# Fitting an antibody Fv to a nucleotidyltransferase domain

The starting design is an antibody Fv modelled against a polymerase beta nucleotidyltransferase domain-containing protein from the Patescibacteria group. Every structure and binding effect described here comes from computation, and none has been measured.

Target sequence: MNHPLSKFQNQIDQIAKDNNITYLALFGSTARGDDNADSDVDLLVNFDKRLSLLDLIQVERNFSITFNRPVDLIPQDSLNKYVKPYIVNDLITLYDQR

Starting design: VH: EVQLVESGGGLVQPGGSLRLSCAASGYTSKVYTDNWVRQAPGKGLEWVGMILPIVSLTRYNQKFKDRFTISVDKSKNTLYLQMNSLRAEDTAVYYCARDAAGSDNVYFAYWGQGTLVTVSS VL: DIQMTQSPSSLSASVGDRVTITCRASKTIDDDLAWYQQKPGKAPKLLIYSASSLQSGVPSRFSGSGSGTDFTLTISSLQPEDFATYYCQQDYELPFTFGQGTKVEIK

Predicted starting complex, target first:
Amino acid sequence: MNHPLSKFQNQIDQIAKDNNITYLALFGSTARGDDNADSDVDLLVNFDKRLSLLDLIQVERNFSITFNRPVDLIPQDSLNKYVKPYIVNDLITLYDQR
Amino acid sequence: EVQLVESGGGLVQPGGSLRLSCAASGYTSKVYTDNWVRQAPGKGLEWVGMILPIVSLTRYNQKFKDRFTISVDKSKNTLYLQMNSLRAEDTAVYYCARDAAGSDNVYFAYWGQGTLVTVSS
Amino acid sequence: DIQMTQSPSSLSASVGDRVTITCRASKTIDDDLAWYQQKPGKAPKLLIYSASSLQSGVPSRFSGSGSGTDFTLTISSLQPEDFATYYCQQDYELPFTFGQGTKVEIK
Repeated sequence: MNHPLSKFQNQIDQIAKDNNITYLALFGSTARGDDNADSDVDLLVNFDKRLSLLDLIQVERNFSITFNRPVDLIPQDSLNKYVKPYIVNDLITLYDQR
Repeated sequence: EVQLVESGGGLVQPGGSLRLSCAASGYTSKVYTDNWVRQAPGKGLEWVGMILPIVSLTRYNQKFKDRFTISVDKSKNTLYLQMNSLRAEDTAVYYCARDAAGSDNVYFAYWGQGTLVTVSS
Repeated sequence: DIQMTQSPSSLSASVGDRVTITCRASKTIDDDLAWYQQKPGKAPKLLIYSASSLQSGVPSRFSGSGSGTDFTLTISSLQPEDFATYYCQQDYELPFTFGQGTKVEIK
């Protein structure tokens, strides 16, 4: 898989498997290639089971430690119809077991 | 729980300008839609516009196009409404409102207490 | 813009009465409708979303029904704290629009 975070792919796969992630994609400035080292990493995520808020925060922290950057982990089902079109058009898939 | 507090209302002359603030506190989804809604004295509710911070997008009721600007300062968790070229009919209580997360729809689950703007000579 | 028309504009009722308020959209809006309660000097409070879903913390005497263009808010047994103005709101498309309100007064 060739993407901006491809050097972390093994860790991405492991975090995804450990947390029942079915889909993970990059969006935002990092996906567009106009980020810097301090920019947040924006991730869109689906799980096969609903997570508690605490579990979601822990998964987010695991990705942040892995990338050594702040991470915003966004469940796909949290998007309303006015936001959704502006995110889904620039996704880069990181993990897909749907 | 999200709490919203508006400020910056007051008396202003026609043609003047005013900036309203809405301070947000408490836990919130990272994806939210913040809205301004106004209510003239004794009248109904009117949507002014919204901001979708995650995608840096604003949308306005066309009635207010070019006179009102919505912005957010994420570091202060504060929503703004800049109102220019104010008219007597802009006299209203202005509310900030935030939608509930986890839905395809936008319905205003959280409201501030409102701030009064009076446009009068 | 989608116009939302509420009926009646006001009504008088007694504690214990069943109250019905209607909202009509100028075009189909599926079930993209919310109901709010507003008391004097206070911000609106969300009661019903998606036409029929009860918001957390709202008493079960409130219910919503309808789809398409015709929607109803029902209060099954009116309580003293229910005297307020009620608004419907569509979010089917921008701009979001509200009904003109229905004032429920004590008889």

Numbering runs sequentially along each chain and follows no antibody scheme. Binder residues are marked VH or VL, and all others belong to the target.

The Fv closes around the target loop from Leu79 to Val83. VH Thr33 and VH Asp99 hydrogen bond to Asn80, while VL Asp32 and VL Asp91 form salt bridges with Lys81. Tyr82 lies between the chains, among VH Met50, VH Leu52, VH Val106, VL Leu94 and VL Phe96. Beside this loop, VH Val31 and VH Ile54 meet a nonpolar surface that includes Ile74 and Phe27, and VH Lys30 pairs with Glu60 and Asp72.

Each mutant is built on and compared with the template, meaning the best design so far.

## Where CDR-H1 and CDR-H2 approach the target

VH Ile54Val yields a binder predicted to grip the target less firmly than the starting design. One carbon shorter, valine leaves Phe27 and rests on Ile74, while the hydrogen bond from VH Thr33 to Asn80 disappears. The shorter side chain may unsettle the neighbouring contacts in this setting. The template is unchanged.

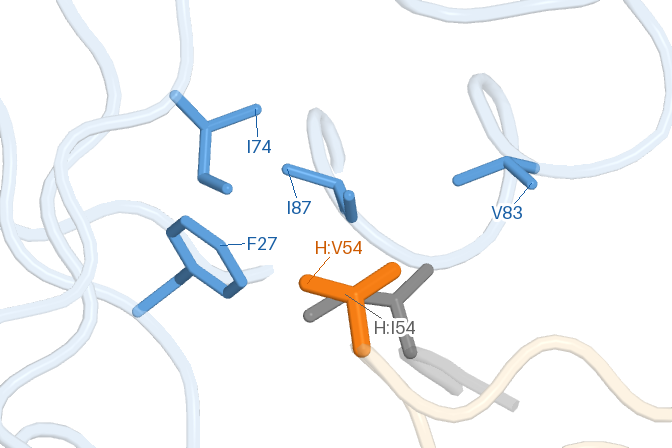
VH Ile54Val, with the old side chain in gray, the new one in orange, and target Phe27, Ile74, Val83 and Ile87 in blue. Dashes in these pictures mark polar contacts in a single prediction; a bond that most other predictions lack is treated as absent in the text.

Let's talk about VH Val31Thr. It leaves predicted binding about the same. Threonine has valine's shape, with a hydroxyl in place of one methyl. It stays against Ile74 and Leu79, gives up Val83 and hydrogen bonds to the backbone of Ser78. VH Asp99 meanwhile loses its bond to Asn80, so gains and losses may cancel. The edit is not kept.

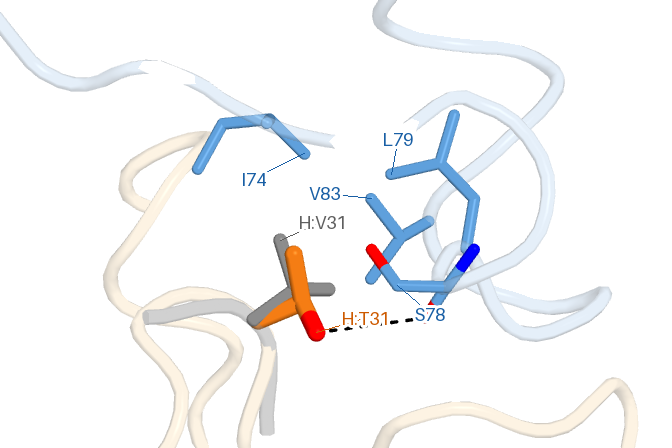
VH Val31Thr beside target Ile74, Ser78, Leu79 and Val83.

Where VH Val31Ser and VH Ile54Val are made together, predicted affinity climbs. Serine trades nonpolar contact with Ile74, Leu79 and Val83 for a close, hydrogen-bonded fit with Ser78. VH Val54 touches Asp72 and Ile74 as well as Phe27, VH Thr33 reaches Val83, and VH Leu52 gains Leu79 and Ile87.

Since VH Ile54Val alone fares worse, the serine makes the difference, although it may depend on its partner. A small residue here plausibly lets both loops settle against the target. This double mutant becomes the template.

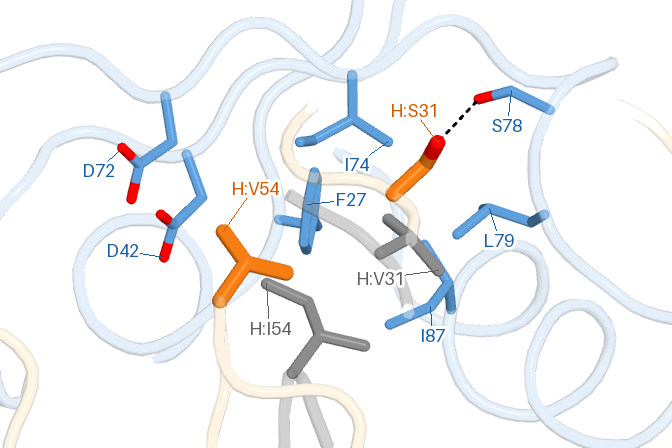
VH Val31Ser and VH Ile54Val among target Phe27, Asp72, Ile74, Ser78 and Leu79.

Introduced together, VH Ser31Thr and VH Asp104Tyr are a setback for predicted binding. Threonine bonds to the backbone of Ser78 and touches Leu79, which VH Leu52 loses. Tyrosine preserves aspartate's contacts with Lys81 but, being uncharged, drops the salt bridge to Lys84. This mutant alone cannot show which edit is responsible, and neither is kept.

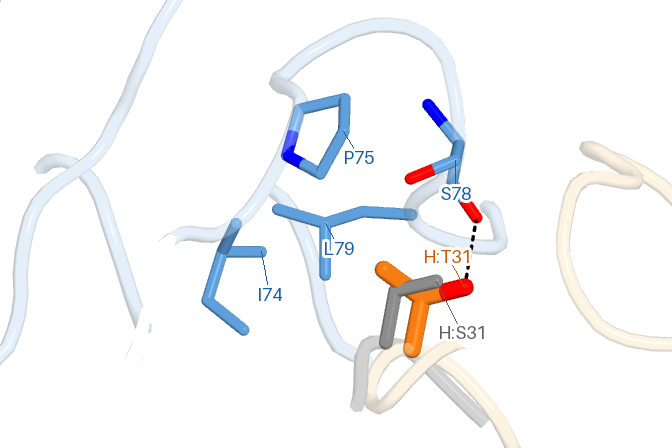
VH Ser31Thr beside target Ile74, Pro75, Ser78 and Leu79.

As a variant of the template, VH Ser31Asn is predicted to be a weaker binder. Asparagine still hydrogen bonds to Ser78 and also reaches Ile74, but VH Thr33 loses Val83 and VH Leu52 loses Leu79 and Ile87. Polarity alone seems insufficient, perhaps because the larger amide holds its neighbours off the surface. Serine stays.

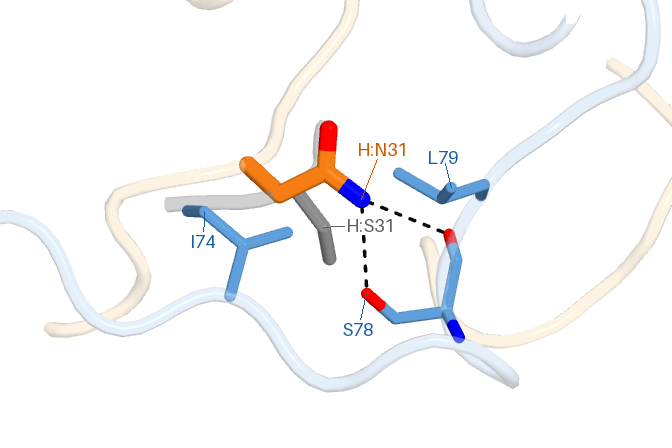
VH Ser31Asn with target Ile74, Ser78 and Leu79.

## CDR-L3, CDR-H1 and CDR-H3 along the target loop

VL Leu94Asp yields a binder expected to hold the target far less firmly than the template. Leucine lies against the Tyr82 ring, whereas aspartate hardly reaches it, and VH Arg59 loses its contacts with Tyr82 and Tyr86. A short, charged group that prefers water is probably a poor wall for an aromatic pocket. The edit is dropped.

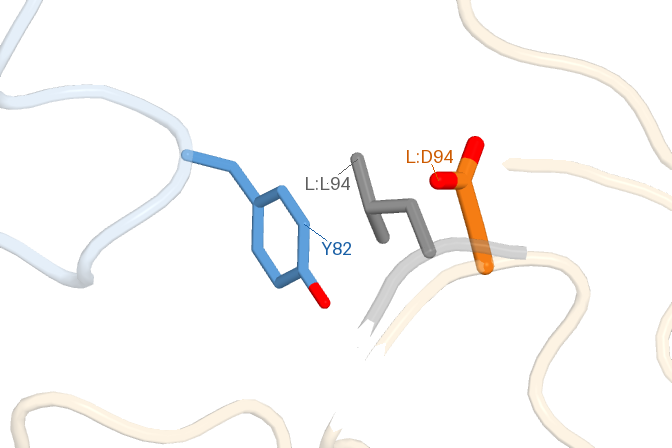
VL Leu94Asp next to target Tyr82.

Consider VH Ser31Ile. It hurts predicted binding badly. Isoleucine touches Ile74 and Ser78 but has no hydroxyl to bond with the latter, and the neighbouring contacts with Leu79, Val83 and Ile87 fall away again. Added nonpolar bulk appears to cost more nearby than it earns locally, and the template stands.

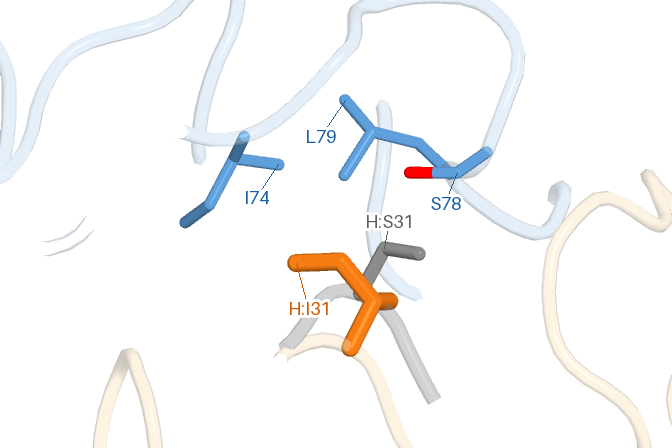
VH Ser31Ile with target Ile74, Ser78 and Leu79.

Where VH Ser31Leu is combined with VH Asp104Gln, computed affinity falls steeply. Leucine leaves Ser78 and meets only Ile74. Glutamine retains the backbone hydrogen bond with Lys81 but loses the packing against it and the Lys84 salt bridge. Crowding at VH position 31 would fit the earlier mutants, though either edit could contribute. Both are discarded.

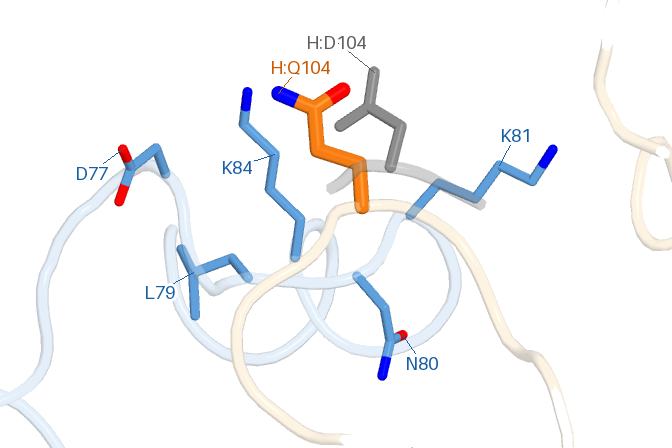
VH Asp104Gln near target Asn80, Lys81 and Lys84.

Introduced into the template, VL Glu93Tyr is a large setback for modelled binding. Glutamate hydrogen bonds to Tyr82 through its own backbone, while the new tyrosine only grazes that residue. Because tyrosine has the same backbone atoms, the contacts do not fully explain the loss, though a change in the shape of CDR-L3 is possible. Glutamate stays.

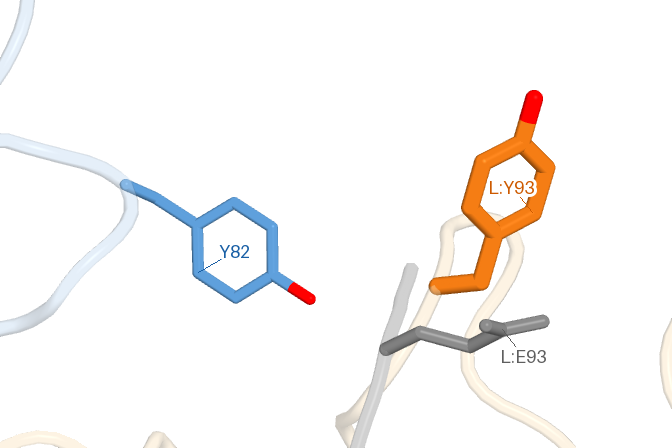
VL Glu93Tyr next to target Tyr82.

The mutant carrying VH Ser31Ile and VH Asn105Ser is predicted to be a far weaker binder than the template. Isoleucine lies against Ile74, Ser78 and Leu79 without serine's hydrogen bond, and framework residue VH Lys74 loses a salt bridge to Asp72. VH position 105 makes only glancing contact before and after. The isoleucine alone already gives a large drop, so little can be learned about its partner. Neither is kept.

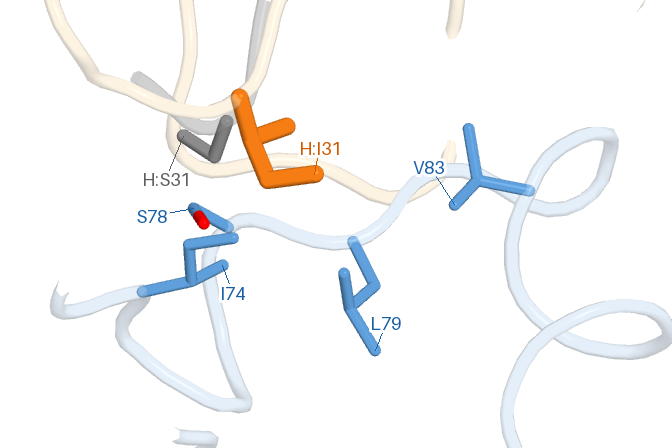
VH Ser31Ile among target Ile74, Ser78, Leu79 and Val83.

VH Asp104Tyr on its own yields a binder predicted to grip about as firmly as the template. The backbone bond and packing with Lys81 survive. The Lys84 salt bridge goes, perhaps offset by one regained between VL Asp91 and Lys81. This points to VH Ser31Thr as the likely liability when the two edits are paired. The template is unchanged.

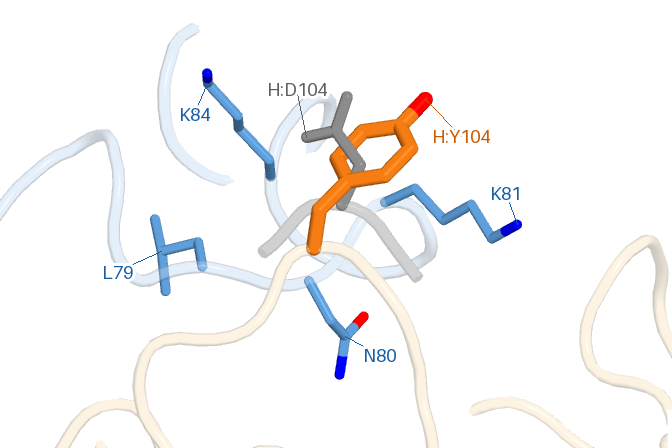
VH Asp104Tyr near target Leu79, Asn80, Lys81 and Lys84.

## Polar side chains of CDR-H1 and CDR-H2

Let's turn to VH Thr28Val with VH Thr33Ile. The pair greatly harms predicted binding. VH Thr28 only brushes Leu53, and valine finds no lasting contact. VH Ile33 keeps Val83 but cannot make threonine's hydrogen bond to Asn80. That missing hydroxyl is the likelier cause, although the edits are not tested separately. Both threonines stay.

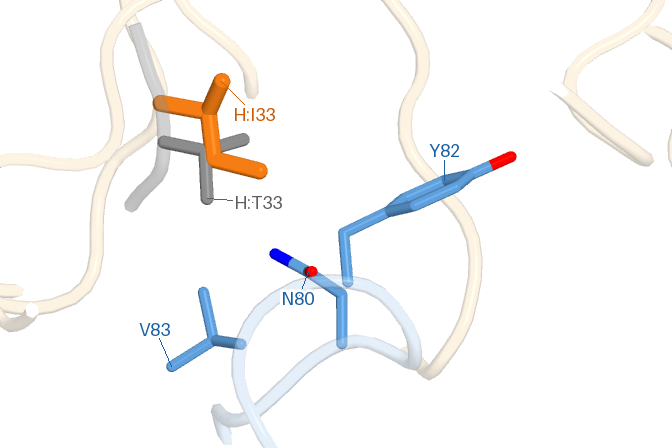
VH Thr33Ile beside target Asn80, Tyr82 and Val83.

Where VH Arg59Phe is made, predicted affinity slips. Arginine does two jobs, lying against Tyr86 and donating a hydrogen bond to the backbone of Tyr82. Phenylalanine manages only the first, which probably leaves the target loop less well anchored. The edit is not carried forward.

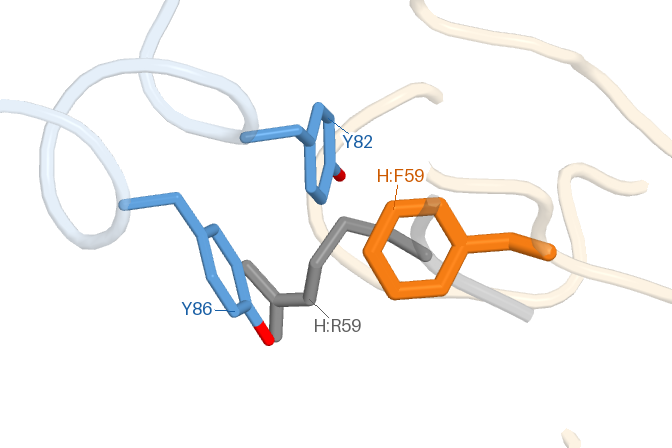
VH Arg59Phe with target Tyr82 and Tyr86.

Made together, VH Lys30Leu and VH Thr33Leu are a severe setback for computed binding. VH Leu30 touches Leu56 and Pro75 in place of lysine's salt bridges with Glu60 and Asp72. VH Leu33 scarcely meets Asn80 or Val83, and VH Ser31 comes away from Ser78. CDR-H1 seems to lose its polar anchoring as a whole, with each edit's share unknown. The template stands.

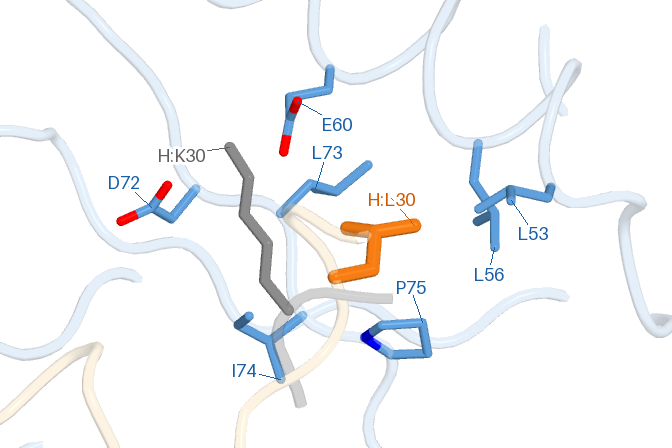
VH Lys30Leu among target Leu56, Glu60, Asp72 and Pro75.

## The pocket between the chains and the VH loops beside it

As a variant of the template, VL Phe96Leu is predicted to be a stronger binder. Leucine still sits against Tyr82, and nearby VL Asp91 gains a hydrogen bond to Tyr82 and recovers its salt bridge with Lys81. The smaller side chain may keep the pocket nonpolar while leaving room for these polar groups to align. This mutant becomes the template.

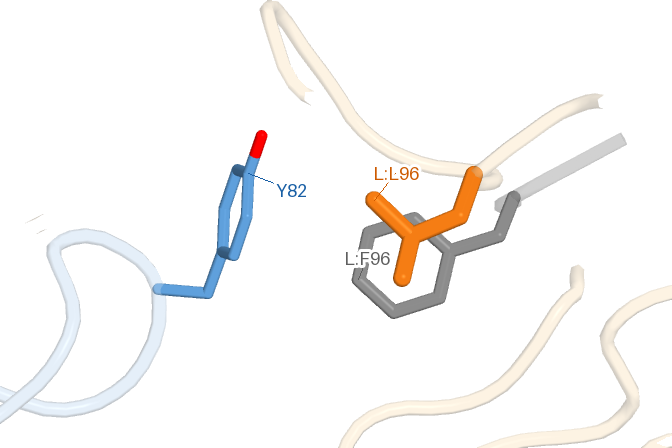
VL Phe96Leu next to target Tyr82.

VH Lys30Gln with VH Thr33Phe yields a binder predicted to grip much less firmly than this new template. Neutral glutamine touches Leu53 and forfeits the salt bridges to Glu60 and Asp72. Phenylalanine spreads over Leu79, Asn80 and Val83 without threonine's hydrogen bond, and VH Ser31 again loses Ser78. Broader packing apparently cannot replace the polar contacts this pair removes. Neither edit is kept.

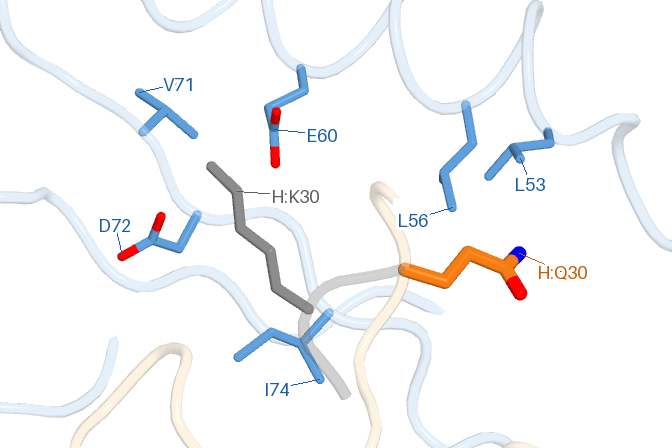
VH Lys30Gln among target Leu53, Leu56, Glu60 and Asp72.

Now take VH Ser31Val with VH Asp104Ala. The pair hurts predicted binding. Valine, the original residue, covers Ile74, Ser78 and Leu79 but makes no hydrogen bond, and VH Val54 loses Ile74. Alanine keeps only the backbone bond with Lys81. The result fits a preference for serine, although the alanine may contribute. Both edits are dropped.

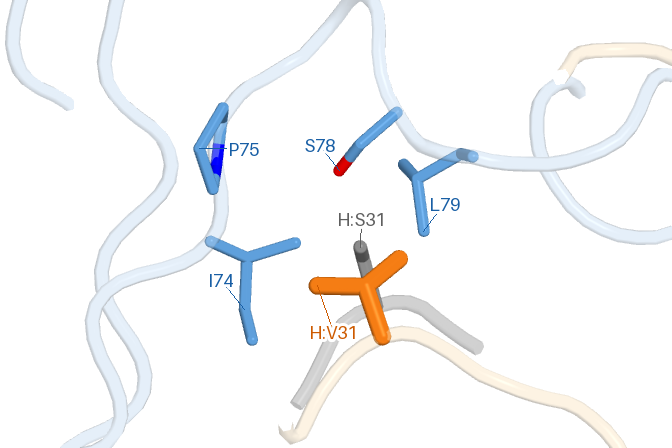
VH Ser31Val beside target Ile74, Pro75, Ser78 and Leu79.

Where VH Leu52Val and VH Asp104His are made, modelled affinity drops sharply. Leucine spans Leu79, Val83 and Ile87, whereas valine reaches only Val83. Histidine holds Lys81 but loses the Lys84 salt bridge, and VH Lys74 parts from Asp40 and Asp72. Since tyrosine is tolerated at VH position 104, the shortened leucine is the likelier cause, though no mutant isolates it. The template stands.

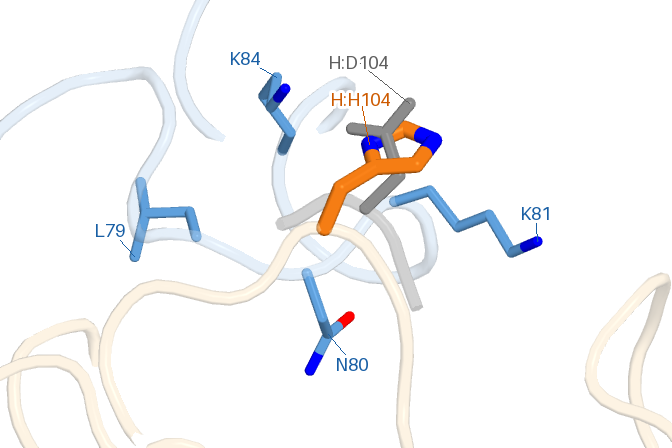
VH Asp104His near target Leu79, Asn80, Lys81 and Lys84.

## The whole interface

The best design carries VH Val31Ser, VH Ile54Val and VL Phe96Leu. It is predicted to bind far better than the starting design, and its interface is modelled with confidence.

Final design: VH: EVQLVESGGGLVQPGGSLRLSCAASGYTSKSYTDNWVRQAPGKGLEWVGMILPVVSLTRYNQKFKDRFTISVDKSKNTLYLQMNSLRAEDTAVYYCARDAAGSDNVYFAYWGQGTLVTVSS VL: DIQMTQSPSSLSASVGDRVTITCRASKTIDDDLAWYQQKPGKAPKLLIYSASSLQSGVPSRFSGSGSGTDFTLTISSLQPEDFATYYCQQDYELPLTFGQGTKVEIK

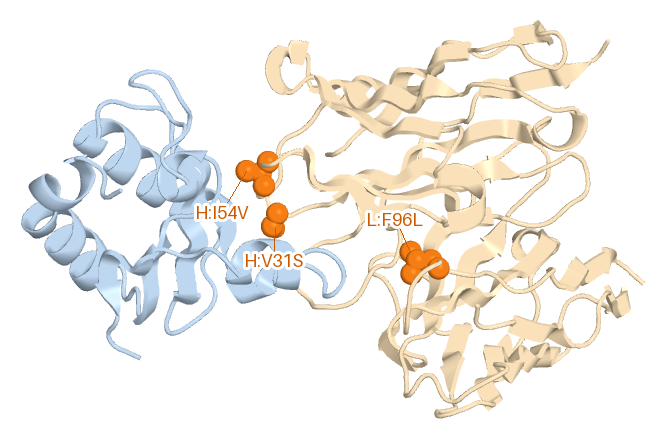
The final complex, with the target in pale blue, the binder in pale orange and the side chains that differ from the start as orange spheres.

The predictions favor a binder that encloses Tyr82 in nonpolar side chains and meets the surrounding loop with polar ones. Leucines at VL positions 94 and 96 suit the ring, VL Asp32 and VL Asp91 suit Lys81, and VH Thr33 and VH Asp99 hold Asn80. VH Arg59 and VL Glu93 are best left in place for their hydrogen bonds around Tyr82.

Beside the loop, they favor a small serine at VH position 31 facing Ser78, accompanied by VH Val54. VH Leu52 supplies the reach to span Leu79, Val83 and Ile87, and VH Lys30 supplies positive charge for Glu60 and Asp72, though the evidence for VH positions 30, 33 and 52 comes only from paired edits. VH position 104 looks more permissive, keeping its backbone bond to Lys81 with every side chain tried.

The predictions argue against enlarging VH Ser31, placing aspartate at VL position 94 or tyrosine at VL position 93, and trading the polar anchors of CDR-H1 and CDR-H2 for nonpolar bulk.